Designing an antibody Fv against acylphosphatase

The target is acylphosphatase from Actinomycetes: MSSTTRATLFVRGRVQGVGFRWWTRARALELGLVGHARNMDDGRVEVVAEGPPSALDRLEELLREQPSTTRRPGSVTTVVRQDSSAKGAAAGFVER

The starting design, numbered sequentially along each chain: VH: QVQLQESGPGLVKPSQTLSLTCSFSGFSLSTEGEVVGWIRQPSGKGLEWLAYIFWDDYTMYNPSLKSRLTISKDTSKNQVSLKITSVTAADTAVYFCARVKRDVLDYWGQGTLVTVSS VL: DIQMTQSTSSLSASVGDRVTITCRASQRISKVLAWYQQKPGKAVKLLIYYASKLQSGVPSRFSGSGSGTDYTLTISSLQQEDFATYFCQQVKSIPFTFGQGTKLEIK

The two are predicted to dock like this:
């Protein structure tokens, strides 16, 4: 049976002010993930998602792939991921 | 046409600061999206990631070494530098610099040996 | 930290052999894994990224596969120039750790 994990992904590139958080939310909702995408002061976007490991892996693949198959805005240079226990946070996926 | 070349002191005494330079051609670290990193390999051992520096001066460090590492760049000279403070014999290794693309190291230099010995 | 284990440190083979090199991660890495080739006196060469994607300019006899914690590099018909040391690397999370290497030697 599927389990729920929490992933925090830090995305670098031209990812702020280009519609990247909106795109991230759209893909996360299609995958049934809950969480958020947030601009960080150092130019990164923090993506926090909870759901099945396979859905988290698919989101990560979409964030990393070059070229994008889903018209991802901006450009991505690196993604770093950290996994943790799910917190059971609020429903939905939001832009912050 | 991408090429990277490391240079370093060869021999460093314990407790001193090790300084390394990566000179590269075929790309510029002023170009959006470019990233250069340092990796080391102790004799007969595995590779260890040390640090990345990004075109916009963002840096990432191996947490186990972060208090002793400083990575910096001189974009006008196409150079990246790495400093390691308070060296010990454990820092004896071949040091490589490399370009990062798609999260992986797509071009590497040939490496430079640094020996820490009294 | 994610540990990468290459259980075989040395492997002997002949030209023309099919060779498989394995790499195991201490936790799930979602296929974010690279394979590198190292020869003495030469720059390290990227072969495979994202577990299975072939780097430009790398011969098609090299392939990668795997998921979760278990990954493989396969050389379908070994050539003379393929005798080298091979390393895997996870690039999921810092520190970006490498396996200890598998040396492929002529039999």

All structures and binding outcomes here are predictions from computer-built interfaces, not measurements.

1. What happens when heavy W55D and light K92F enter the starting design together? The modelled interaction gets much weaker. In the parent, the best design so far, heavy W55 in CDR-H2 rests against target G13 and T77. Light K92 in CDR-L3 forms a salt bridge with target D83 and lies against the like-charged target R81, their backbones hydrogen bonded. The variant cannot be placed reliably on the target, and neither swap can be blamed alone.

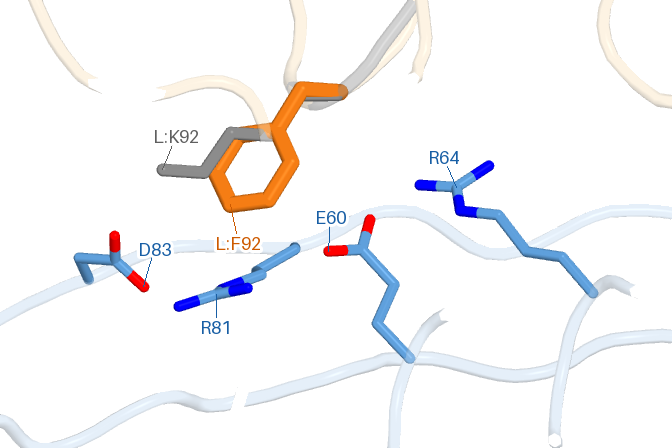
Light K92F near target E60, R64, R81 and D83, laid onto the parent's pose, with the old side chain gray, the new one orange and target residues blue. Here and below, any dashes link polar atoms that lie close in one sampled model; some don't hold up in repeat predictions, and the text doesn't count them.

2. How does the design fare with heavy G33N and heavy Y58N? The pair is predicted to be severely damaging. Heavy G33 in CDR-H1 only grazes target T77, while heavy Y58 in CDR-H2 lies against target R12 and D42. No dependable binding arrangement emerges for the variant. Losing the aromatic ring could be responsible, as could adding a side chain where glycine has none.

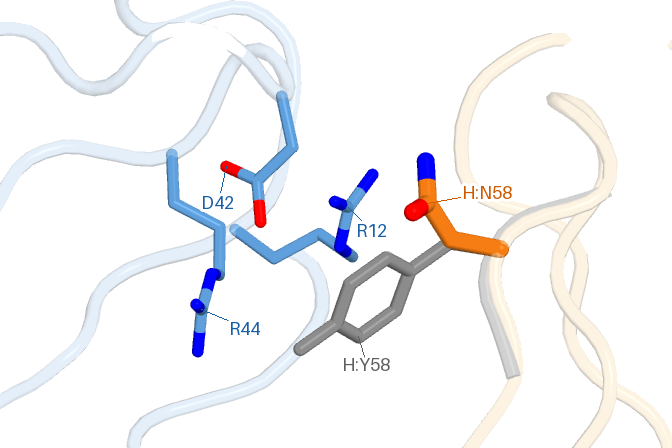
Heavy Y58N beside target R12, D42 and R44.

3. What does light K92H do by itself? It makes the modelled interaction far weaker. Histidine is shorter than lysine and mostly neutral, so it would probably give up the salt bridge to target D83. In this parent it may gain nothing in return, though the variant's placement is too uncertain to show its contacts.

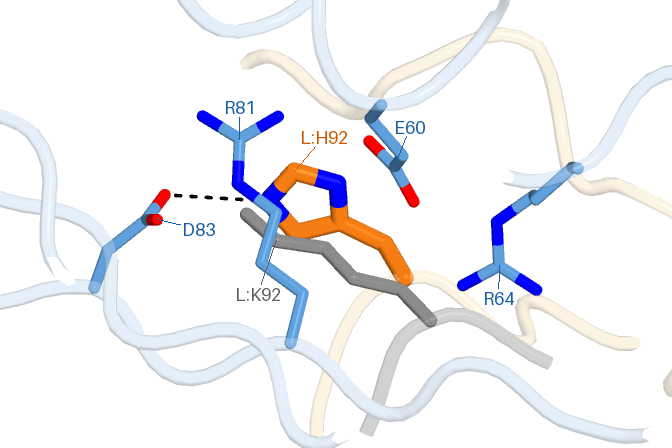
Light K92H among target E60, R64, R81 and D83.

4. What is the effect of heavy L105A, in CDR-H3? This swap is predicted to be highly damaging. The leucine has no consistent contact with the target, and the alanine variant has no trustworthy pose, so contacts do not explain the result. One possibility is that the leucine supports the loop or the pairing of the heavy and light chains.

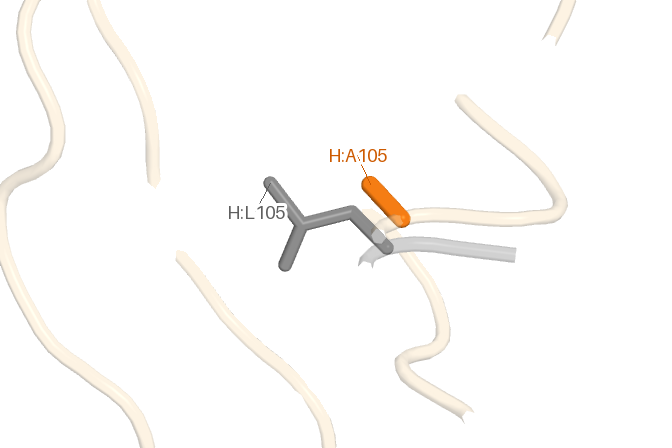
Heavy L105A, with no target residue close enough to be drawn.

5. How does light V32E, in CDR-L1, affect the design? The modelled interaction becomes much weaker. The valine sits against target R64, and although glutamate could in principle pair with that arginine, the variant finds no convincing fit. Target E60 is also nearby, so a longer, acidic side chain may be crowded or repelled.

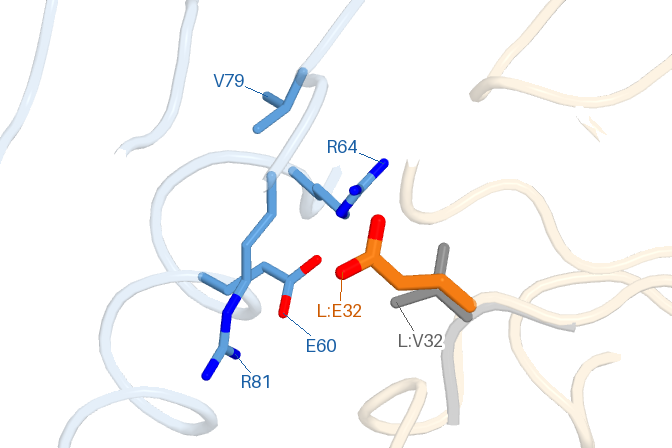
Light V32E laid onto the parent's pose, near target E60, R64, V79 and R81.

6. What follows from combining heavy R102D with light S30G? Together they are predicted to be very damaging. Heavy R102 in CDR-H3 just brushes target Q66, whereas light S30 in CDR-L1 lies against target D57 and hydrogen bonds to target E60. The variant's position on the target is unresolved. One swap reverses a charge and the other removes a hydroxyl from an acidic patch, and this round cannot separate their effects.

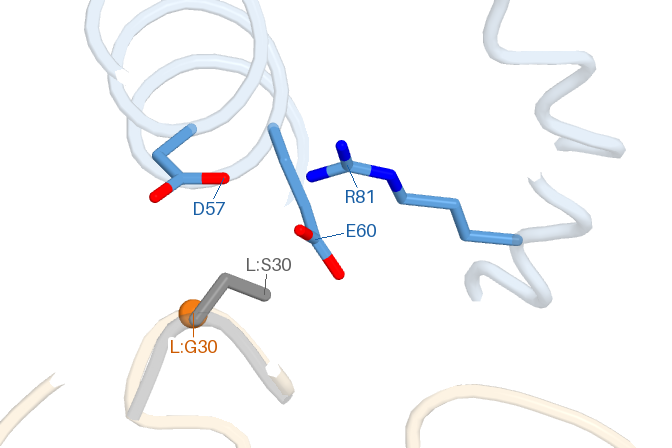
Light S30G laid onto the parent's pose, beside target D57, E60 and R81.

7. Where do heavy G33Y and light S93I lead? They leave the modelled interaction far weaker. Both original residues make only glancing contact, heavy G33 with target T77 and light S93, in CDR-L3, with target V80 and R81. The variant has no reliable pose. Slight contact need not mean spare room, and either bulkier side chain might crowd the interface or distort its loop.

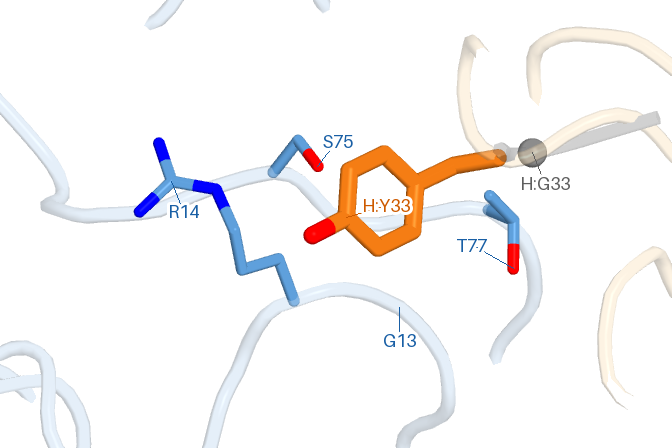
Heavy G33Y near target G13, R14, S75 and T77.

8. What about light S30G alone? It is predicted to be severely damaging. Glycine lacks the side chain that meets target D57 and hydrogen bonds to target E60, and the variant cannot be positioned with confidence. The serine hydroxyl probably helps anchor CDR-L1 to this acidic helix, though added loop flexibility may also matter. This swap could account for round 6, leaving the effect of heavy R102D unknown.

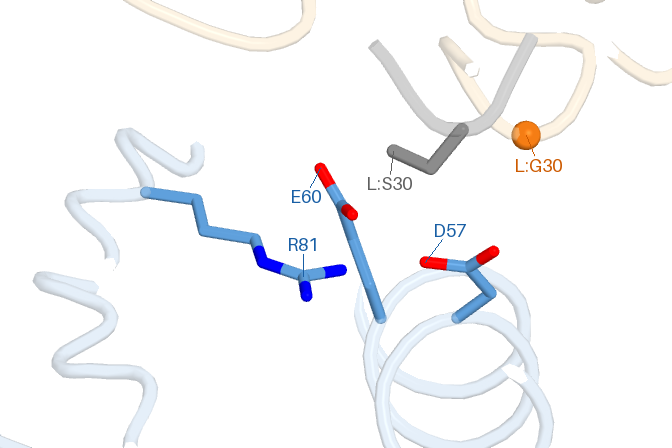
Light S30G with target D57, E60 and R81.

9. What comes of pairing heavy R102N with light V32A? The modelled interaction gets stronger, and this variant becomes the parent. Heavy N102 brushes target Q66 just as the arginine does. Where light V32 presses against target R64, the smaller alanine only skims target E60 and R64. These contacts do not readily explain the gain. Extra room near those charged residues may help, but neither swap can take the credit alone.

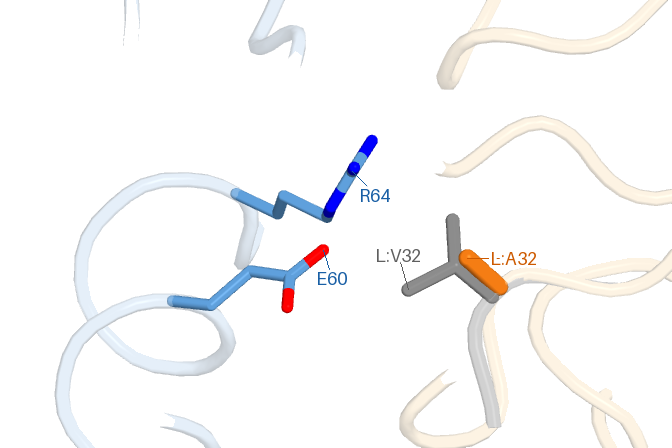
Light V32A next to target E60 and R64.

10. How does this parent respond to light R28I? The swap is predicted to be highly damaging. Light R28 in CDR-L1 forms a salt bridge with target D57, which the nonpolar isoleucine cannot make, and no credible pose is found for the variant. This suggests that the acidic helix is best met by a positive charge here.

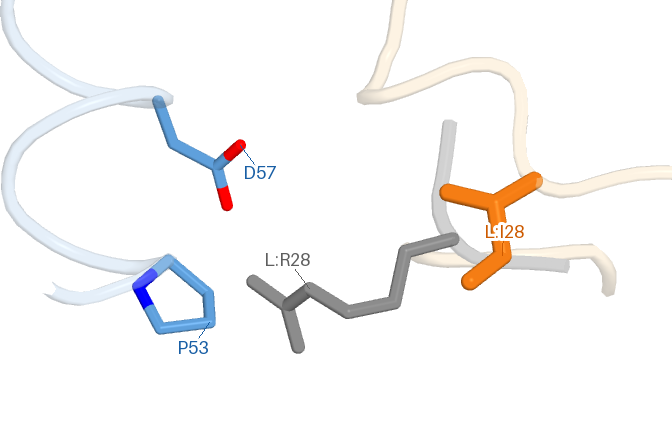
Light R28I beside target P53 and D57.

11. What does light K92H do alongside heavy R102N and light V32A? Here the modelled interaction gets much stronger, and the swap is carried forward. Histidine keeps the packing and backbone hydrogen bond with target R81, loses the salt bridge to target D83 and gains a hydrogen bond to target E60. Lysine's positive charge beside target R81 is also gone. Elsewhere, light R28 settles against target P53 and light S30 against target E60. The contrast with round 3 shows that the effect depends on the round 9 swaps, perhaps because light A32 leaves room for the ring.

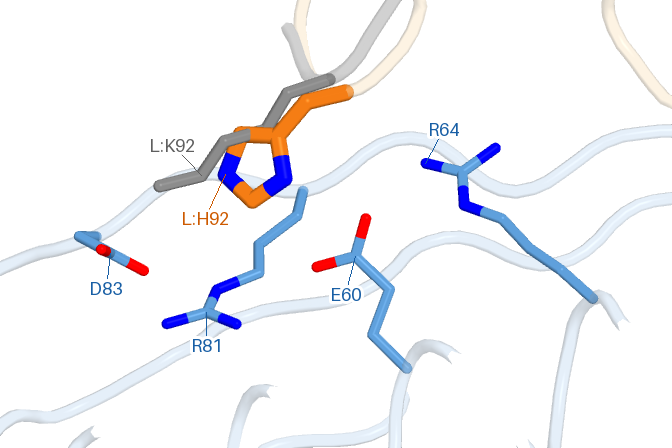
Light K92H with target E60, R64, R81 and D83.

12. How do heavy W55Q and light S30M play out? The combination is predicted to be very damaging. In the parent, heavy W55 rests on target T77, and light S30 now hydrogen bonds to target D57, E60 and R81. The variant has no dependable placement. Methionine is bulkier than serine and lacks its hydroxyl, while glutamine lacks tryptophan's broad face, so either could be at fault.

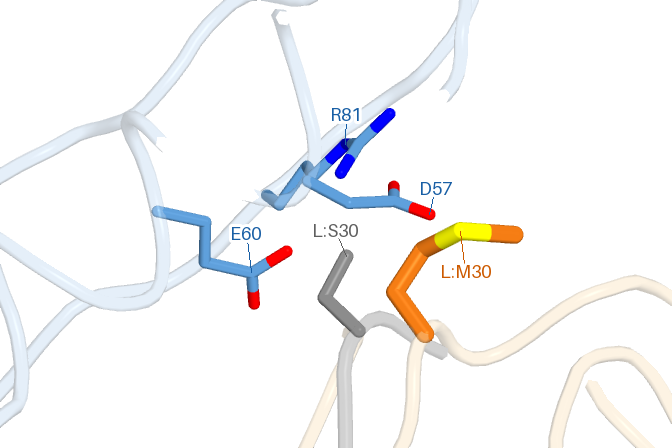
Light S30M near target D57, E60 and R81.

13. What if heavy D103N accompanies light S30G? A far weaker modelled interaction results. Heavy D103 in CDR-H3 forms a salt bridge with target R64 and a hydrogen bond to the backbone of target V79. Asparagine removes the charge, glycine removes the light S30 hydroxyl, and the variant's pose is uncertain. Since light S30G alone is predicted to be damaging in round 8, the cost of heavy D103N cannot be read from this pair.

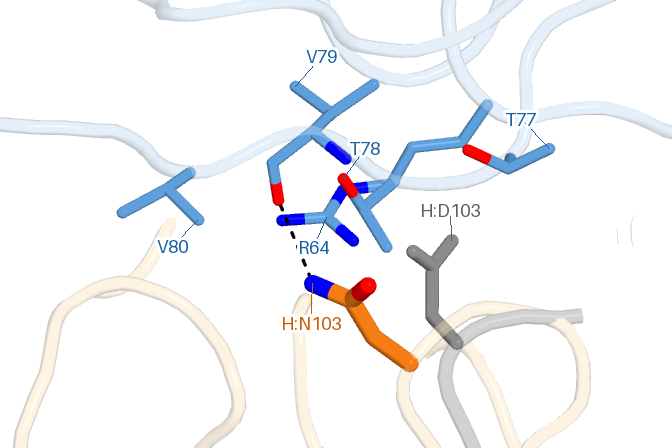
Heavy D103N among target R64, T77, T78, V79 and V80.

14. What is the result of heavy D56W with light H92N? These swaps are predicted to be severely damaging. In the parent, heavy D56 in CDR-H2 forms a salt bridge with target R12, and light H92 engages target E60 and R81. The variant adopts a different pose, with heavy W56 against target W22, W23 and R71 and light N92 against target R96. The move may reflect lost anchors, the new tryptophan's preference for an aromatic patch, or both.

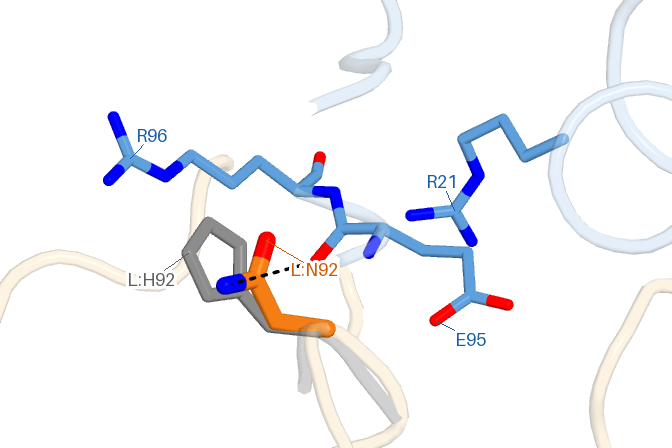
Light H92N near target R21, E95 and R96, with the parent laid onto the variant's pose.

15. How does a variant with heavy F54Y and light K31Y compare with the parent? The modelled interaction gets weaker. Heavy Y54 in CDR-H2 keeps phenylalanine's contacts with target R12, T77 and T78 and adds a hydrogen bond to the last of these. Light Y31 in CDR-L1 lies against target E61, which the lysine scarcely reaches. However, target E60 loses its packing with light S30 and its hydrogen bond to light H92. Those losses may outweigh the additions, though which swap causes them is unclear.

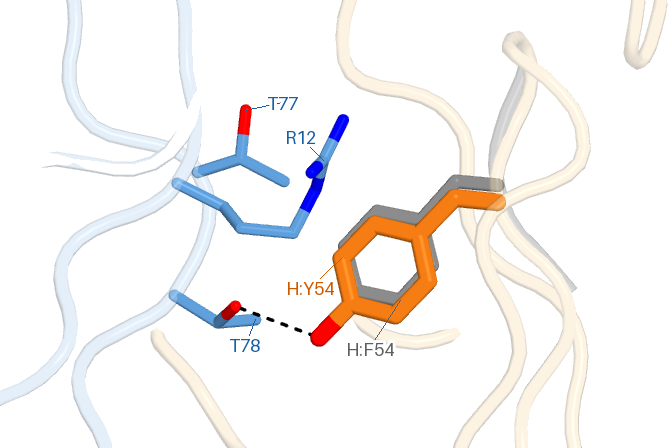
Heavy F54Y beside target R12, T77 and T78.

16. What happens with heavy Y58F and light S30G? The pair is predicted to be highly damaging. Heavy F58 stays against target R12, but merely touches target R44 where tyrosine hydrogen bonds to it. Light G30 only grazes target D57, E60 and E61, without serine's hydrogen bonds. Both swaps remove a bonding hydroxyl, and round 8 suggests that the serine's loss contributes.

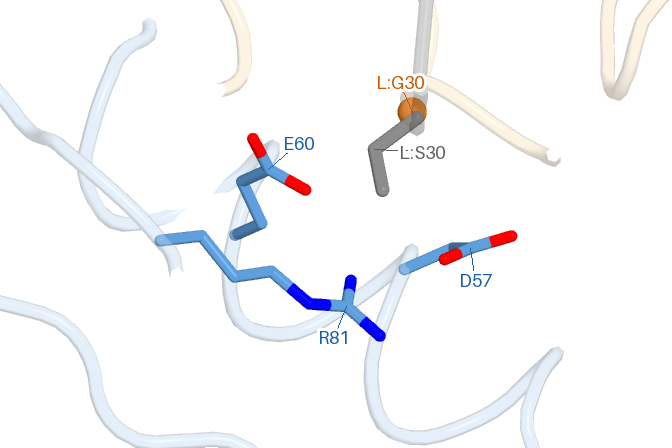
Light S30G alongside target D57, E60 and R81.

The best design overall comes from round 11 and carries heavy R102N, light V32A and light K92H. Its interface is predicted with confidence, and its modelled interaction is much stronger than that of the starting design.

Its sequence: VH: QVQLQESGPGLVKPSQTLSLTCSFSGFSLSTEGEVVGWIRQPSGKGLEWLAYIFWDDYTMYNPSLKSRLTISKDTSKNQVSLKITSVTAADTAVYFCARVKNDVLDYWGQGTLVTVSS VL: DIQMTQSTSSLSASVGDRVTITCRASQRISKALAWYQQKPGKAVKLLIYYASKLQSGVPSRFSGSGSGTDYTLTISSLQQEDFATYFCQQVHSIPFTFGQGTKLEIK

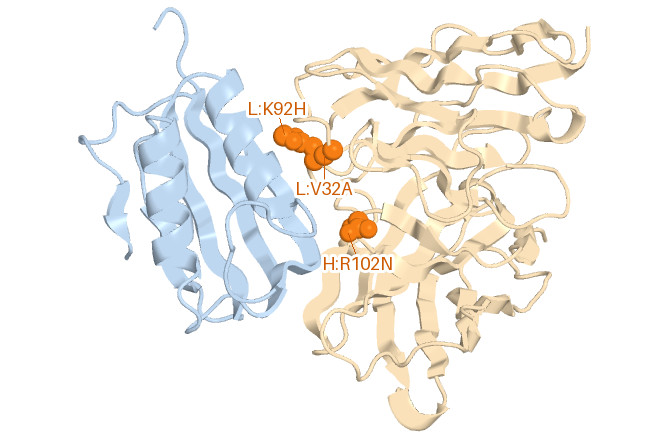
The whole final complex, with the target pale blue, the binder pale orange and the side chains that differ from the start as orange spheres.

Along the target's acidic helix, the predictions favor a positive charge at light 28 for target D57 and a small hydroxyl side chain at light 30 for target D57, E60 and nearby R81. They favor histidine at light 92, linking target E60 and R81, but only in the design that also has a small alanine at light 32 and a neutral asparagine at heavy 102.

The rest of the modelled interface combines complementary charge with aromatic and nonpolar packing, although none of these positions is tested alone. Acidic heavy E32, D56 and D103 pair with target R14, R12 and R64, respectively. Aromatic heavy F54, W55 and Y58 cover the strands around target R12, R44, T77 and T78. Light Y50 and the backbone of light V91 hold target R64, while nonpolar light I94 and F96 meet target V80.

The predictions argue against glycine at light 30, isoleucine at light 28, glutamate at light 32 and trimming heavy L105 to alanine. Larger residues at heavy 33 and polar replacements for heavy W55 are also suspect, though they appear only in paired swaps. Added contacts seem a poor trade when they disturb the network around target E60.